User: The target is a winged helix-turn-helix domain-containing protein from Planctomycetia.

Target sequence: MSAEIESHQVESIGVVAGVVWQYLSEHEPVTLSKLSREIEAPRDLVMQAVGWLGREGKIEFHQGSRSKLISLVKE

Starting nanobody, numbered sequentially: QVQLQESGGGLVQAGGSLRLSCAVSGSTSDIFSLDWYRQAPGKQRELVASLSSFDGPTYADSVKGRFTITRDNAKNTVYLQMNSLKPEDTAVYYCHAQRLERGSRLRLSSYWGQGTQVTVSS

A model of the two together, with the target as the first chain:
């Protein structure tokens, strides 16, 4: 039971990570707040997806004038 | 908005091969993933193979090394090459697509084909 629940959570994070990745590939650097508003998924799941992408080295953080921004690592 | 039409199913002897095709039409510009699922009688529908814009191909453990998913973008068609078929591969195979919907927020919508029967005799 708990292994199945954990598996579904990981799959959901992976799917949302793909959506986050797609969004970032098409946009200028954005704040986490704007990212969460632009993707129709629970905020917590979006944040977990950003963490996943960050762990995989796909995210850059930038210090903006008023807040931190994120974007994809350029290839 | 997306229509999926499977073909290529049929009866084949164990050890044989089949190639399933799924023609994708309609609003095809924002297809995020194309997948194959299967459902045997009395069992839950299961993911067999997946191809997404985000990751390369993934496969269920039961089919790794035997099945290959590919996409021909020029033909808007996804294929499932099934080799070394076994009786336990007998099922209805469904094409599935997820499309990015770009309303006020970005979301995914699911679309399913009608299915194609694959029967593997011993």
């Amino acid at each position: 039971m708990s292994a199945e629940i954990e598996s579904h959570q990981v799959e959901s994070i992976g799917v949302v990570a793909g959506v986050v990745w797609q969004y970032l590939s098409e946009h200028e650097p954005v704040t986490l707040s704007k990212l969460s508003r632009e993707i129709e998924a629970p905020r917590d799941l979006v944040m977990q997806a950003v963490g996943w992408l960050g762990r995989e080295g796909k995210i850059e953080f930038h210090q903006g004038s008023r807040s931190k921004l994120i974007s994809l690592v350029k290839e | 908005q997306v229509q999926l039409q499977e073909s290529g199913g049929g009866l084949v002897q164990a050890g044989g091969s089949l190639r399933l095709s799924c023609a994708v039409s309609g609003s095809t510009s924002d297809i995020f993933s194309l997948d194959w699922y299967r459902q045997a009688p009395g069992k839950q529908r299961e993911l067999v193979a997946s191809l997404s814009s985000f990751d390369g191909p993934t496969y269920a453990d039961s089919v790794k090394g035997r099945f290959t998913i590919t996409r021909d973008n020029a033909k808007n068609t996804v294929y499932l090459q099934m080799n070394s078929l076994k009786p336990e591969d007998t099922a209805v195979y469904y094409c599935h697509a997820q499309r990015l919907e770009r309303g006020s927020r970005l979301r995914l919508s699911s679309y399913w084909g009608q299915g194609t029967q694959v029967t593997v005799s011993s």

Expert: All structures and binding effects here are computed predictions, not experimental findings.

User: Would skipping L106I mean missing a better binder?

Expert: No, predicted binding declines. In CDR3, L106 rests against the target's V19 and Y23, while its backbone hydrogen-bonds with target E38 and E40. The mutant has no reliable pose, but isoleucine's branch near the backbone may fit this spot poorly.

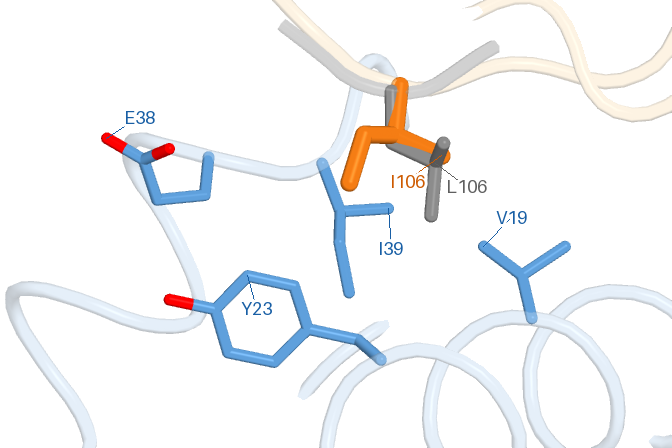
L106I beside target V19, Y23, E38 and I39, with the old side chain gray, the new one orange and target residues blue. Each close-up shows one of several predicted models, with close polar atoms joined by dashes; the text goes by what most predictions agree on, which may be fewer bonds.

User: Would L100F, L106M and R107P together strengthen the grip?

Expert: No, they are predicted to weaken it. Besides L106, they replace two CDR3 residues: L100, which touches target Q22, and R107, which forms a salt bridge with target E40. Proline cannot supply that charge, but with the pose uncertain, no single edit can be blamed.

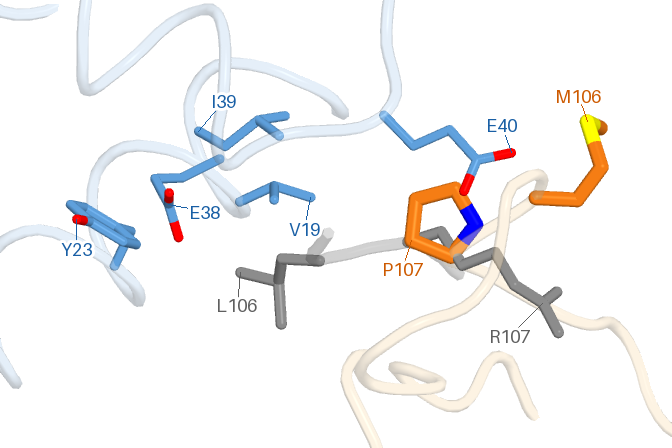
L106M and R107P overlaid on the earlier pose, near target V19, Y23 and E40.

User: What happens when the binder carries R105Y?

Expert: Binding probably deteriorates. R105 in CDR3 hydrogen-bonds to the target backbone at S36, R37 and I39, where a helix ends. Tyrosine's placement is unresolved, but it presumably cannot match arginine's ability to engage several carbonyls at once.

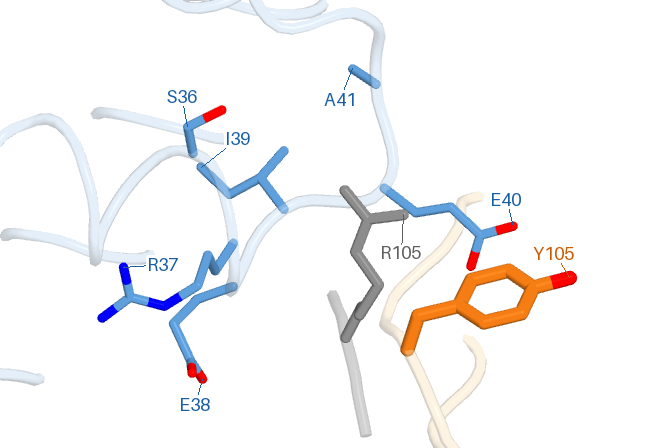
R105Y overlaid on the earlier pose, near target S36, R37 and I39.

User: What does F54V do to binding?

Expert: It weakens predicted binding. F54 in CDR2 covers a nonpolar patch formed by target A17, G18, W21 and L53. No dependable pose emerges, though valine may be too short to span that surface.

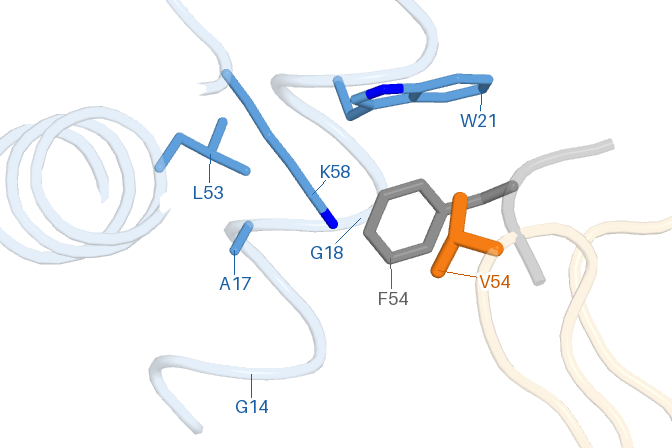
F54V beside target A17, G18, W21 and L53.

User: Is F32W worth keeping?

Expert: No, binding is expected to decline. F32 in CDR1 lies against target G18, where the lack of a side chain lets it approach the helix closely. Tryptophan could be too bulky there, although its position is uncertain.

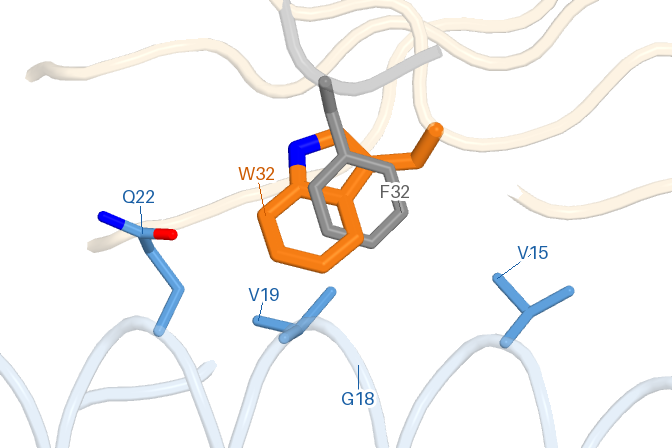
F32W beside target V15, G18 and V19.

User: Would S53A, R107P and L108Y tighten the hold?

Expert: No, the modelled hold loosens. S53 in CDR2 only grazes target W21 and Q22, while L108 in CDR3 meets target V19. Proline again removes the charge facing target E40, and tyrosine might crowd V19, but without a trustworthy pose these effects cannot be separated.

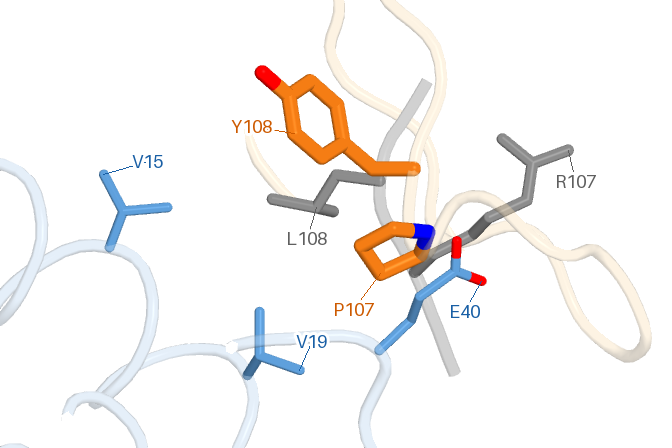
L108Y and R107P overlaid on the earlier pose, near target V15, V19 and E40.

User: How does the binder fare with S53W, R102N and L106E?

Expert: Binding probably worsens, and the arrangement is unclear. The edits add bulk at binder position 53, remove the charge with which CDR3's R102 pairs with target E26, and replace leucine with an acid near target V19, E38 and E40. Any of these could contribute.

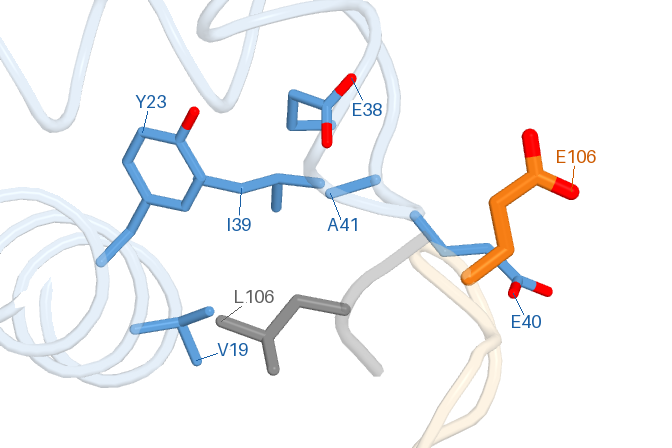
L106E overlaid on the earlier pose, near target V19, Y23, E38 and E40.

User: What is the effect of L108I?

Expert: Predicted binding weakens. Isoleucine keeps leucine's size and nonpolar character, so the contact with target V19 may depend on shape. The mutant offers no firm pose to check that against.

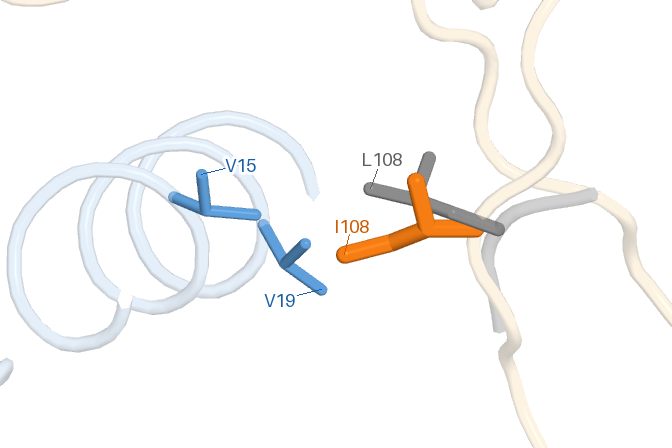
L108I beside target V15 and V19.

User: Would I miss an improvement by dropping R102K?

Expert: No, computed binding falls. Lysine retains the positive charge, but may not reproduce the way arginine's longer, forked side chain meets target E26. Its own contacts remain undetermined.

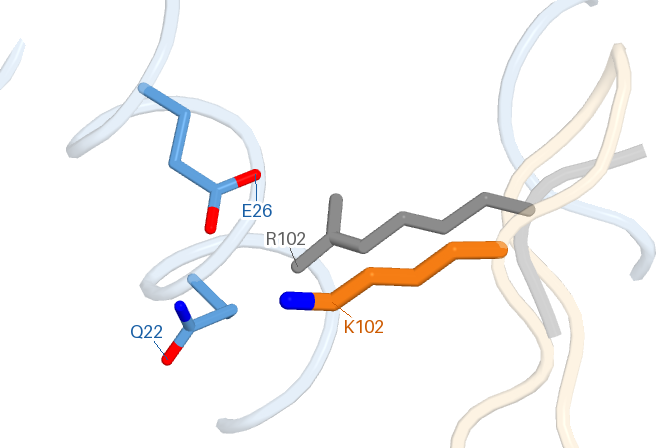
R102K beside target Q22 and E26.

User: Would F54L strengthen the grip?

Expert: No, the predicted grip is weaker, with no settled pose. Like valine, leucine may cover the patch around target W21 less well than phenylalanine, so being nonpolar seems insufficient.

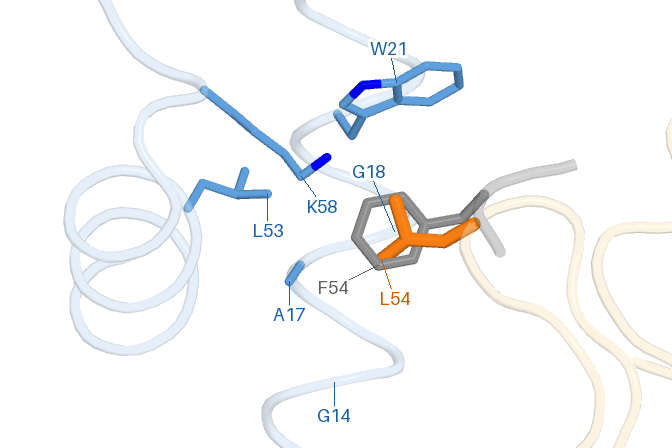
F54L beside target A17, G18, W21 and L53.

User: What happens with R105D?

Expert: Binding probably deteriorates. Aspartate cannot donate arginine's hydrogen bonds to the target backbone, and it brings negative charge near target E38 and E40. That is a chemical inference, since the pose is doubtful.

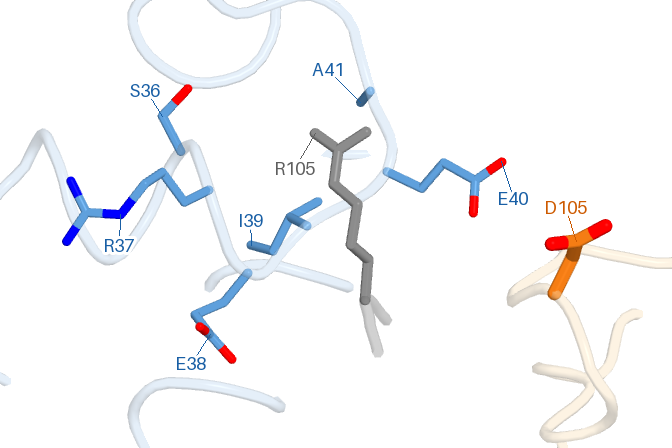
R105D overlaid on the earlier pose, near target R37, E38, I39 and E40.

User: What does Q98F do to binding?

Expert: It strengthens predicted binding, and this mutant replaces the starting design as the running best. Q98 in CDR3 has no consistent contact with the target, whereas F98 settles against target V15. The ring likely helps by burying more nonpolar surface.

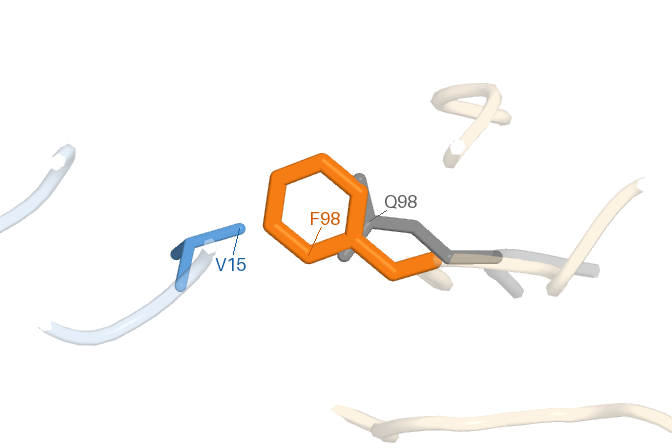
Q98F beside target V15.

User: With F98 in place, is L106R worth keeping?

Expert: No, predicted binding drops sharply. Although target E26 and E38 are nearby, leucine's side chain actually packs against target V19 and Y23. Burying a charge there may be costly, though no convincing pose shows where arginine goes.

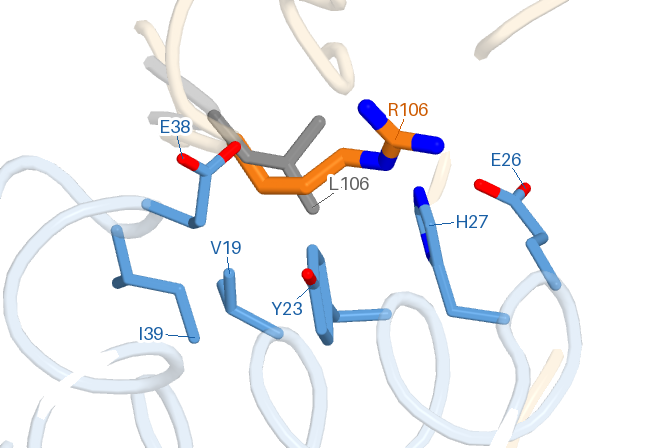
L106R overlaid on the earlier pose, near target V19, Y23, E26 and E38.

User: Would L106Y improve the grip?

Expert: Yes, it is predicted to, and it joins Q98F in the running best. Y106 preserves leucine's packing on target V19 and Y23 and the backbone bonds to E38 and E40. It also reaches target H27 and I39 and hydrogen-bonds to E26, while binder F32 gains contact with V19. The site appears to suit an uncharged ring with a polar tip.

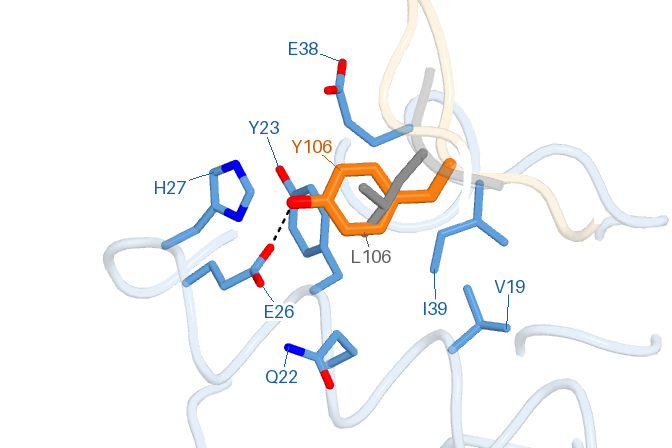
L106Y beside target V19, Y23, E26, H27 and I39.

User: What happens when the running best carries F32Y?

Expert: Binding probably declines. Y32 stays against target G18 and adds a hydrogen bond to the backbone of target V15, but loses phenylalanine's contact with V19. The new bond apparently does not repay the lost packing and the cost of removing water from the hydroxyl.

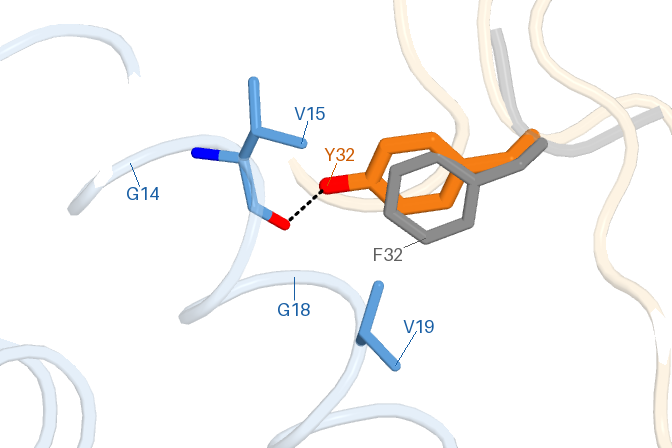
F32Y beside target V15, G18 and V19.

User: What do F32L, F54M and T58F do together?

Expert: They strengthen predicted binding, and all enter the running best. L32 keeps the contacts with target G18 and V19, while M54 holds target A17, G18 and W21 but lets go of L53. In CDR2, F58 lies against target E11, where T58 had no lasting contact.

The pose also shifts. Binder D55 now meets target W52, L100 reaches target V19, and R102 hydrogen-bonds to target Q22, while R105 loses its bond to target S36. The wider footprint may explain the gain, but no edit can be credited alone.

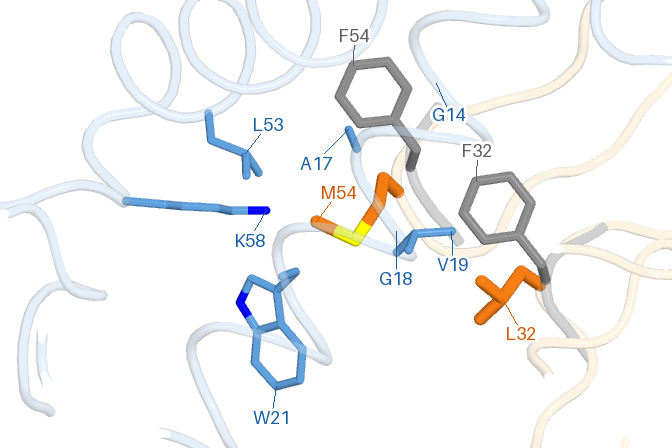
F54M and F32L near target A17, G18, V19 and W21, with the old binder overlaid on the new pose.

User: Which design is best overall?

Expert: The one carrying F32L, F54M, T58F, Q98F and L106Y. It is predicted to bind far better than the starting design, with a confidently modelled interface.

Final sequence: QVQLQESGGGLVQAGGSLRLSCAVSGSTSDILSLDWYRQAPGKQRELVASLSSMDGPFYADSVKGRFTITRDNAKNTVYLQMNSLKPEDTAVYYCHAFRLERGSRYRLSSYWGQGTQVTVSS

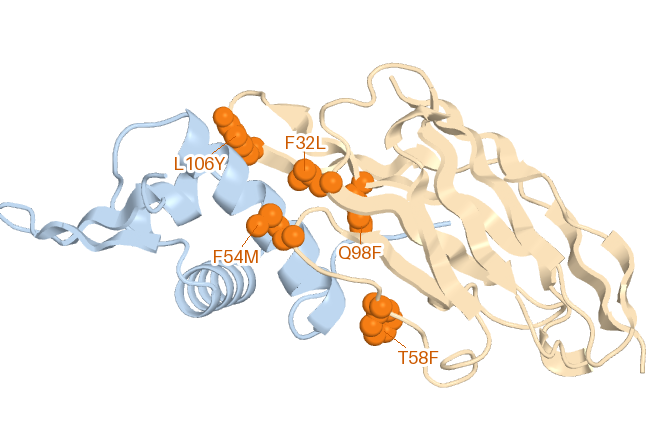
The final complex, with the target pale blue, the binder pale orange and side chains that differ from the start as orange spheres.

User: What does this target want from a binder?

Expert: The predictions favor nonpolar cover along the target helix bearing V15, G18, V19 and W21. On the binder, that means phenylalanine at 98, leucine at 100 and 108, and phenylalanine or methionine at 54. Phenylalanine or leucine serves at 32, though L32, M54 and F58 are supported only as a set.

They also favor tyrosine at binder position 106, combining packing with a hydrogen bond to target E26, while its backbone pairs with target E38 and E40. Arginine suits 102, facing target Q22 and E26, and 105, facing the target backbone at R37 and I39. R107 stays against target E40, but its contribution is never isolated.

The predictions argue against charge at 106, isoleucine at 106 or 108, tryptophan or tyrosine at 32, valine or leucine at 54, lysine at 102, and tyrosine or aspartate at 105. Similar chemistry alone does not seem enough on this surface, where shape and reach also appear to matter.